The target is an ASCH domain-containing protein from Bacillota.

Target sequence: MRALSLRPDYAWEVLTGEKVFEYRTWPTKHRGDLLICATAKKIEGFISRHAIVVVEVTDCQKLSDGTYAWKLDNIRCIKPFPVKGQQRLFNVDDSLIEYPCEQDIIVIDGEEYVTDQFFDQYYEALVD

Starting nanobody, numbered sequentially along the chain like the target: QVQLVESGGGLVRTGGSLRLSCAASGSIYGIYLFKWYRQAPGLQREWIATISRSGRTRYASSVEGRFTGSRENEETVYLYLNNLEPEDTAVYYCEVVTSRRFTSYWGQGTQVTVSS

Folding the sequences together gives this model.
Amino acid sequence: MRALSLRPDYAWEVLTGEKVFEYRTWPTKHRGDLLICATAKKIEGFISRHAIVVVEVTDCQKLSDGTYAWKLDNIRCIKPFPVKGQQRLFNVDDSLIEYPCEQDIIVIDGEEYVTDQFFDQYYEALVD
Amino acid sequence: QVQLVESGGGLVRTGGSLRLSCAASGSIYGIYLFKWYRQAPGLQREWIATISRSGRTRYASSVEGRFTGSRENEETVYLYLNNLEPEDTAVYYCEVVTSRRFTSYWGQGTQVTVSS
């Protein structure tokens, strides 16, 4: 899977849906799945040095200041795993990416949620 | 929708104390975390505390030993601010992270002003 490294706090904001655009000085033609990884930079209250979430890159817009906004959508949590980040886009073996099992998912009003146990075990436990 | 209301801010002298509260209401389905942040004028928003569903707490080094978070119940947390300094002057925000697609909700903030 294509992967991109972000600051731990920004990677968290992608997971929570607060961050819907990734801003870069360079464009991408990549569309589809993107693994968001938190860098090794330790930021208190956030997860570092792990793959955090899978998103979909749906667009890349050139802005008036010459930078690029990458549209992120289709947020899917994973079981976070250790990763060494690289500059720009890089590849991570798909076999390392584990999604929640059926037992980790509940459906309420047609919407899928992860269980509290899944969140505590795989996300909260990794927070610095 | 989830609504958050921060309260307990105010004007206090150096060395003083305040108790902030964050109360969540609305269609709350599983709250994973309460997080506290602060933002002083012209600065970036700073994470300061996390209170987990189990009541476990974590603090930023800038406030550790002075600030204490506690969970009243599933919908309400407190942040006790002790030995306040002028540099603690900020708007204090609460964030809730819920089980619904890890969606986060924010309050409007409560002002804390510490005078010398």

All structures and outcomes here are computed, and none rests on a binding measurement.

## Trial 1

Q: What does the mutation T50->N do to the starting nanobody?

A: The modelled interaction gets much stronger, making this the current lead. The starting design has no reliably predicted placement on the target, so there are no old contacts to compare. N50, a polar amide in CDR2, only grazes target G45 and V127, too little to explain the gain.

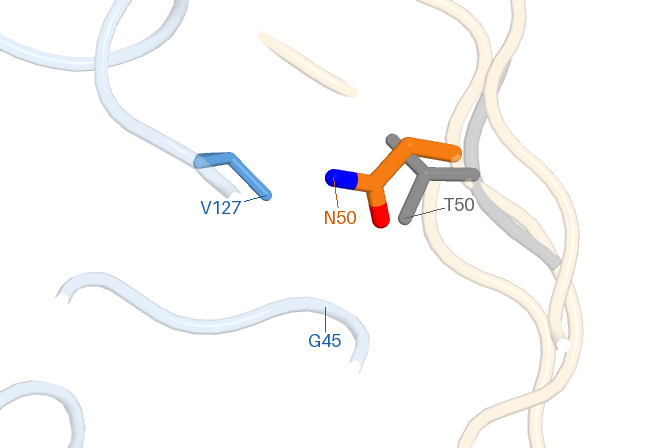
T50->N near target G45 and V127, with the old side chain gray, the new one orange and target residues blue. Dashes in these pictures mark polar contacts in a single prediction; the discussion ignores those that don't recur across predictions.

## Trial 2

Q: How does Y32->S + S54->K + F102->L compare with the current lead?

A: It scores far below and is dropped. In CDR1, Y32 hydrogen-bonds to the backbone of target V114 and lies against V114, D116 and F119; serine keeps only F119. In CDR3, F102 nestles among target L15, C77, V114, F119 and Y123, and leucine loses V114. Position 54 in CDR2 skims target D120 either way. Losing the aromatic rings is a plausible cause, though neither is tested alone here.

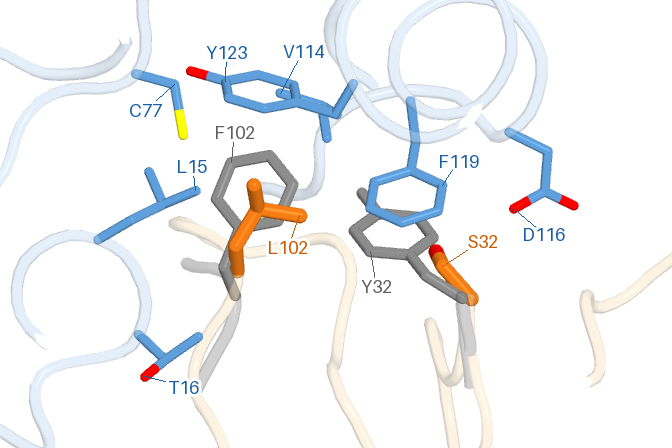
F102->L and Y32->S amid target L15, C77, V114, D116, F119 and Y123.

## Trial 3

Q: What follows from Y29->L + S54->H + V97->F?

A: The predicted effect is strongly negative, so the lead stands. In CDR1, L29 retains tyrosine's contact with target I108 but loses Y113. H54 meets target D116, while F97 in CDR3 presses against target W12 and T16, where valine only brushed W12. Added contact need not mean a better fit, but the culprit is unclear.

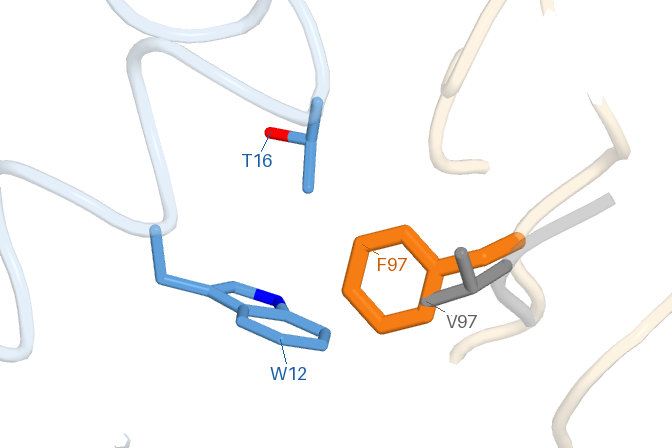
V97->F beside target W12 and T16.

## Trial 4

Q: How does R100->K + R101->N in CDR3 fare?

A: It scores above the current lead and replaces it. K100 preserves the positive charge and the contact with target Y113. N101 remains peripheral, grazing target L15 but no longer I75. Elsewhere, binder S54 gains a hydrogen bond to target D120, so the benefit may be indirect, and it belongs to the pair.

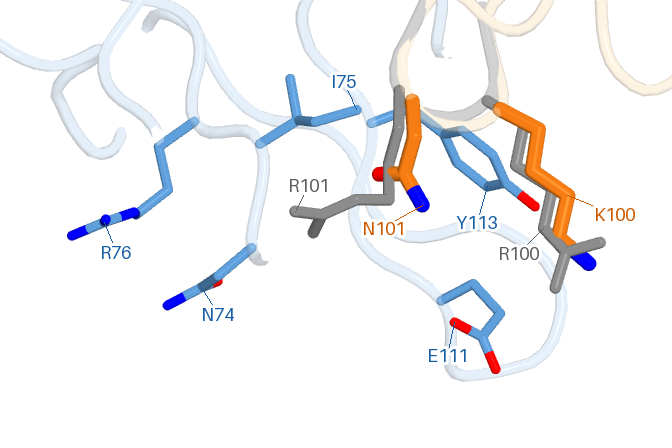
R100->K and R101->N with target N74, I75, R76, E111 and Y113.

## Trial 5

Q: What happens with F102->Q alone?

A: The modelled interaction gets much weaker, and F102 stays. Glutamine hydrogen-bonds to the backbone of target L15 and still touches L15 and C77, but gives up V114, F119 and Y123. A polar amide seems a poor substitute for a ring in this largely hydrophobic pocket.

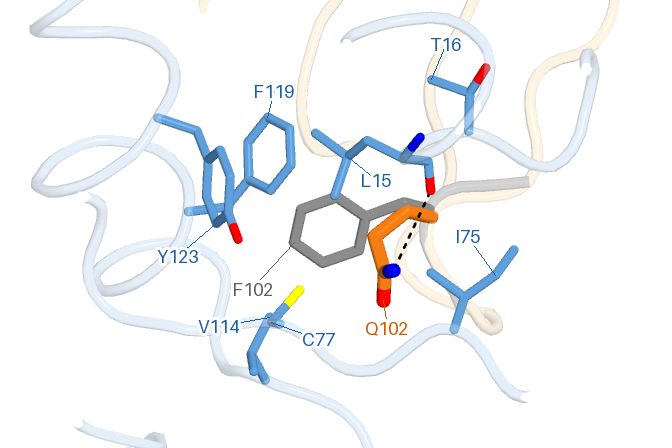
F102->Q with target L15, C77, V114, F119 and Y123.

## Trial 6

Q: Where does S104->V in CDR3 leave the design?

A: The predicted effect is positive, and the mutation joins the lead. Serine touches target T16 and hydrogen-bonds to E18; valine rests against both. Nonpolar contact with their carbon atoms apparently outweighs the lost bond, even though binder K35 also loses a hydrogen bond to the target G45 backbone.

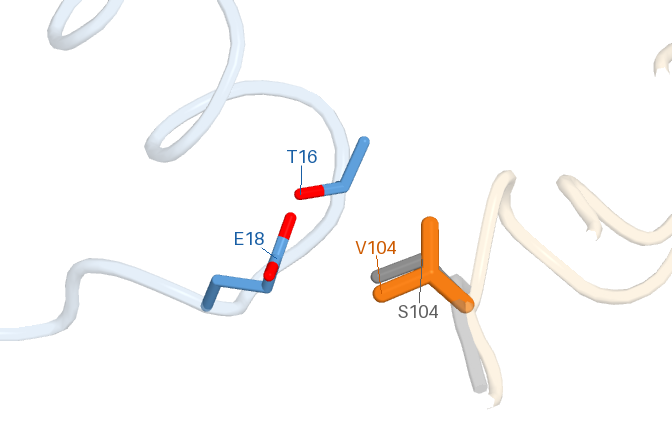
S104->V next to target T16 and E18.

## Trial 7

Q: What is the result of Y32->L + E95->K?

A: It scores level with the current lead, which is retained. L32 keeps target V114 and F119 but loses D116 and the backbone hydrogen bond. In CDR3, K95 turns a like-charge encounter with target E18 into a salt bridge, while binder R56 loses its bridge to target E124. Gains and losses may cancel.

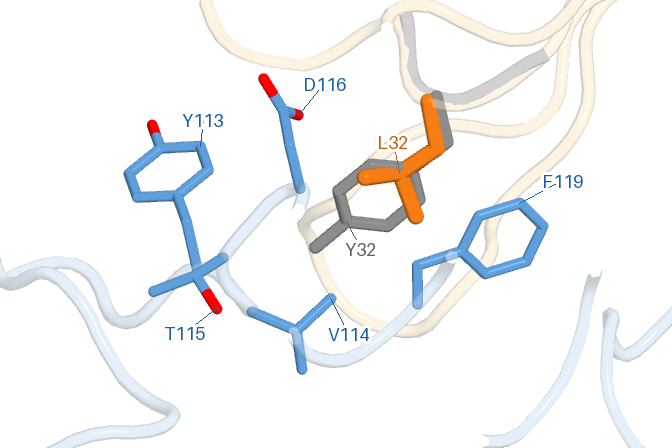
Y32->L along target Y113, V114, T115, D116 and F119.

## Trial 8

Q: How does the model respond to S99->N + F102->P?

A: The predicted interaction gets far weaker, and neither mutation is kept. In CDR3, N99 retains serine's contact with target Y113 and adds V114, including a hydrogen bond to its backbone. P102, however, makes no stable contact with the target. The vacated pocket is the likelier cause.

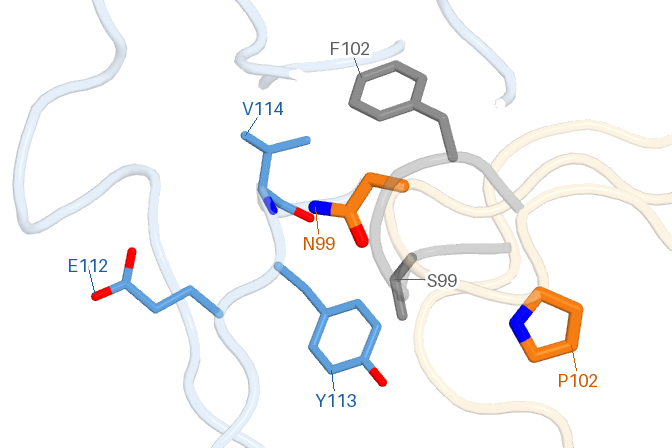
F102->P and S99->N with target E112, Y113 and V114, the old binder superimposed on the new pose.

## Trial 9

Q: What does Y29->L do by itself?

A: The predicted effect is neutral, leaving the lead unchanged. This time leucine holds target Y113 and releases I108. The ring seems dispensable, which points to the other mutations in trial 3, although the lead has changed since then.

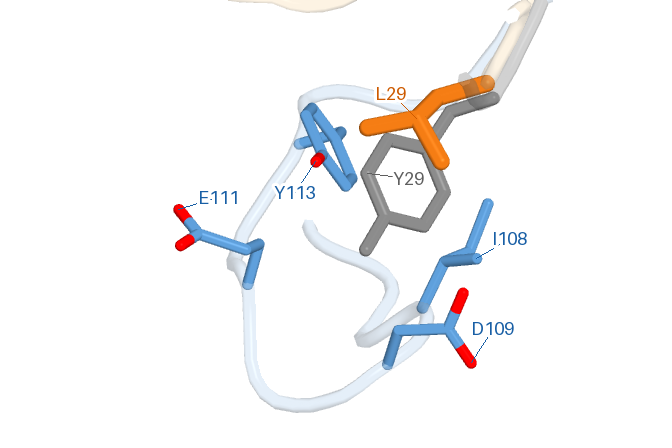
Y29->L near target I108, D109, E111 and Y113.

## Trial 10

Q: And F102->P by itself?

A: The variant scores far below the current lead and is discarded. Proline touches only target G17, abandoning the pocket, and binder L33 loses target F119. Proline is short and constrains the backbone, so it may also reshape CDR3. This mutation alone could account for trial 8.

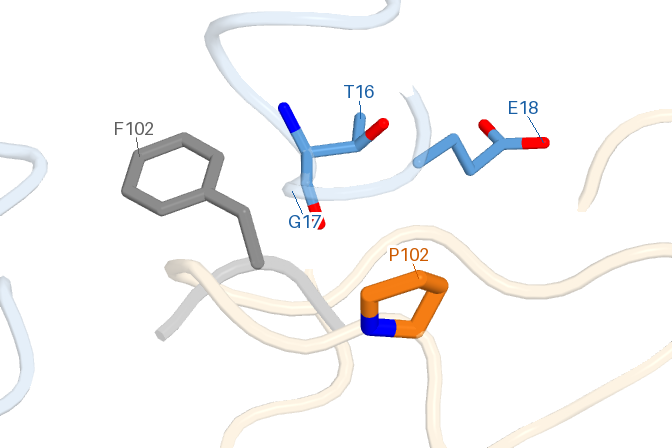
F102->P with target T16, G17 and E18, the old binder superimposed on the new pose.

## Trial 11

Q: What comes of F102->N?

A: The predicted effect is strongly negative, so phenylalanine remains. Like glutamine, asparagine hydrogen-bonds to the target L15 backbone. It touches T16 but loses the ring's hydrophobic packing, again suggesting that a polar bond cannot make up for an unfilled pocket.

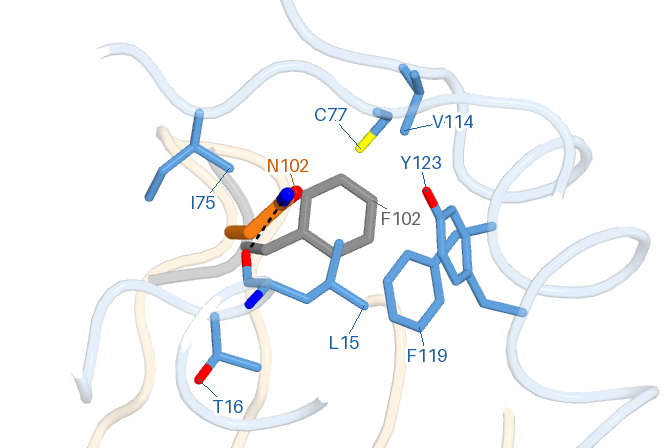
F102->N with target L15, T16, C77, V114, F119 and Y123.

## Trial 12

Q: How does Y29->S + L33->I + S99->R perform?

A: The modelled interaction gets stronger, and all three mutations are carried forward. S29 keeps target Y113 but loses I108, and I33 in CDR1 contacts target F119 as leucine did. R99 keeps Y113, picks up I108 and forms a salt bridge with target D116. Arginine's long stem and charged tip suit this mixed hydrophobic and acidic patch, though its contribution is not isolated.

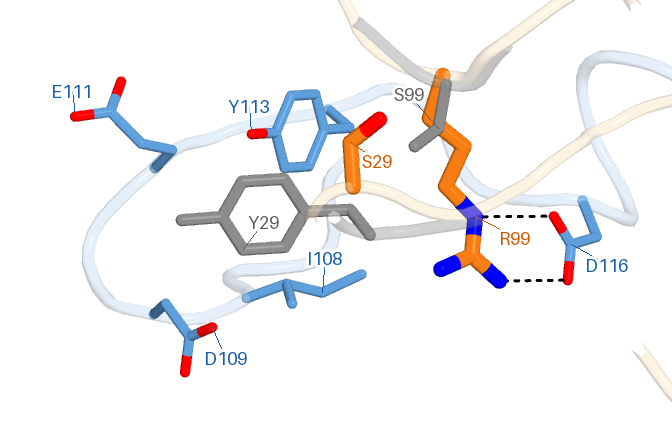
S99->R and Y29->S with target I108, Y113 and D116.

## Trial 13

Q: What is the effect of S29->D + N50->T + V104->S?

A: The design scores far below the current lead and is set aside. D29 still meets target Y113, T50 grazes target E124 instead of V127, and S104 keeps target T16, adding a backbone hydrogen bond, but loses E18. Binder R56 and R58 both lose their salt bridges to target E124. Undoing the mutations from trials 1 and 6 probably matters, but aspartate's share is unknown.

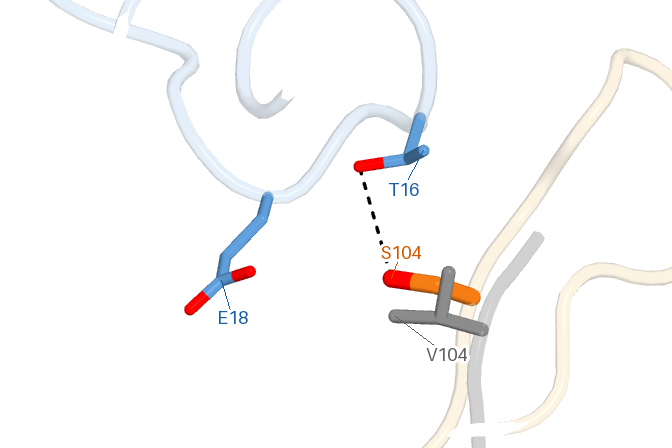
V104->S beside target T16 and E18.

## Trial 14

Q: What does F102->Y do?

A: The modelled interaction gets much weaker, and the lead keeps F102. Tyrosine contacts target L15 and T16 but loses C77, V114, F119 and Y123. It differs only by a hydroxyl, so the pocket probably cannot accommodate the extra length or polarity.

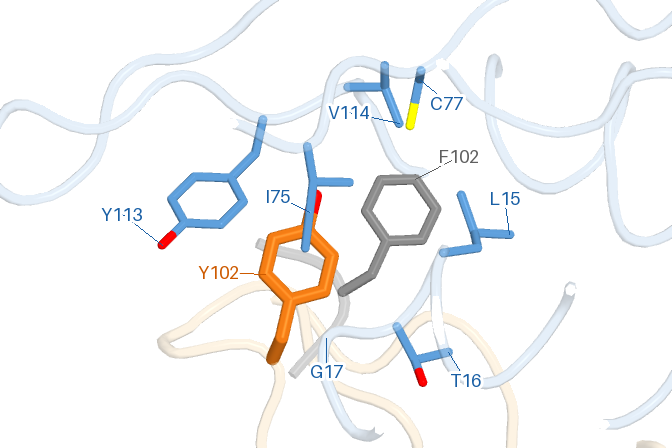
F102->Y with target L15, T16, C77 and V114.

## Trial 15

Q: How does Y32->S fare alone?

A: Its predicted effect is negative, and it is not adopted. Serine retains target F119 but loses V114, D116 and the backbone hydrogen bond, while binder S54 loses its bond to target D120. Serine seems too short to span this surface. The drop is milder than in trial 2, hinting that the other mutations there also cost something.

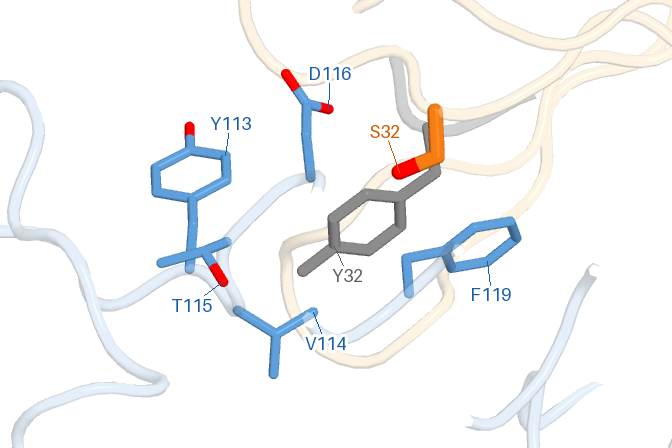
Y32->S along target V114, D116 and F119.

## Trial 16

Q: What happens with Y32->V + S52->T?

A: The pair scores far below the current lead and is rejected. Like serine, V32 reaches only target F119. T52 in CDR2 settles against target E124, which serine merely skimmed, and binder S54 again loses its bond to target D120. Valine's short reach probably contributes, but threonine may too.

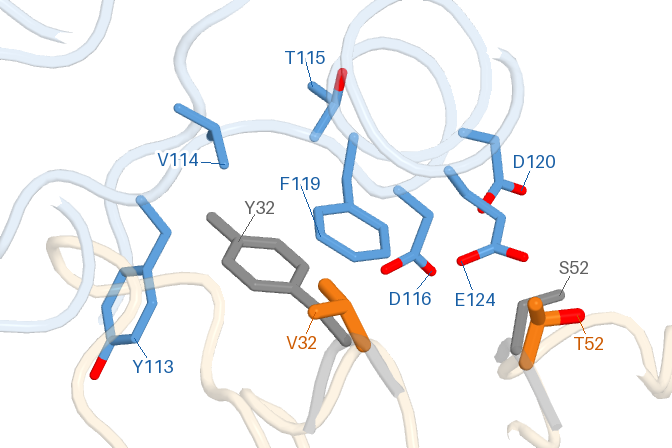
Y32->V and S52->T with target V114, D116, F119, D120 and E124.

## The resulting design

The best design comes from trial 12. It carries Y29->S + L33->I + T50->N + S99->R + R100->K + R101->N + S104->V and scores far above the start, with a confidently predicted interface.

Final sequence: QVQLVESGGGLVRTGGSLRLSCAASGSISGIYIFKWYRQAPGLQREWIANISRSGRTRYASSVEGRFTGSRENEETVYLYLNNLEPEDTAVYYCEVVTRKNFTVYWGQGTQVTVSS

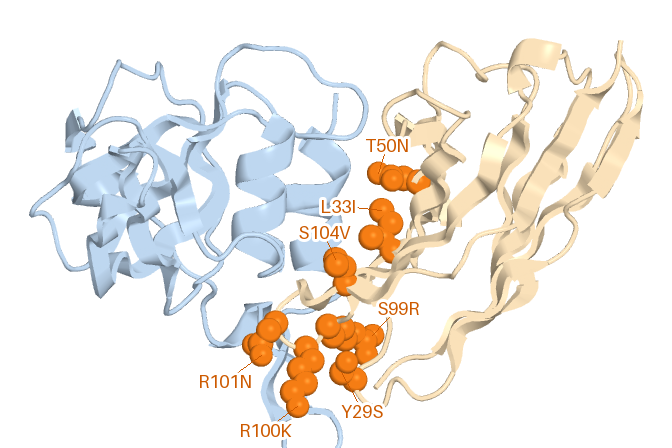
The final complex, with the target pale blue, the binder pale orange and side chains that differ from the start as orange spheres.

## What the target wants

The predictions most clearly favor phenylalanine at binder position 102, filling the pocket of target L15, C77, V114, F119 and Y123. Glutamine, asparagine, proline and tyrosine are each strongly disfavored there. At binder position 32 they favor tyrosine, which spans target V114, D116 and F119. Short side chains are best avoided; leucine holds level, but only in a trial that includes E95->K.

The modelled interface also pairs the target's acidic residues with basic and polar binder side chains: R53 and R99 with target D116, S54 with D120, and R56 and R58 with E124. Framework W47 and S61 add contacts around target E44. These roles are not tested individually.

Finally, the predictions favor valine over serine at binder position 104, against target T16 and E18, and asparagine over threonine at 50, for reasons the contacts leave open. Binder position 29 appears tolerant. Above all, they argue against trading the buried ring at 102 for a new hydrogen bond.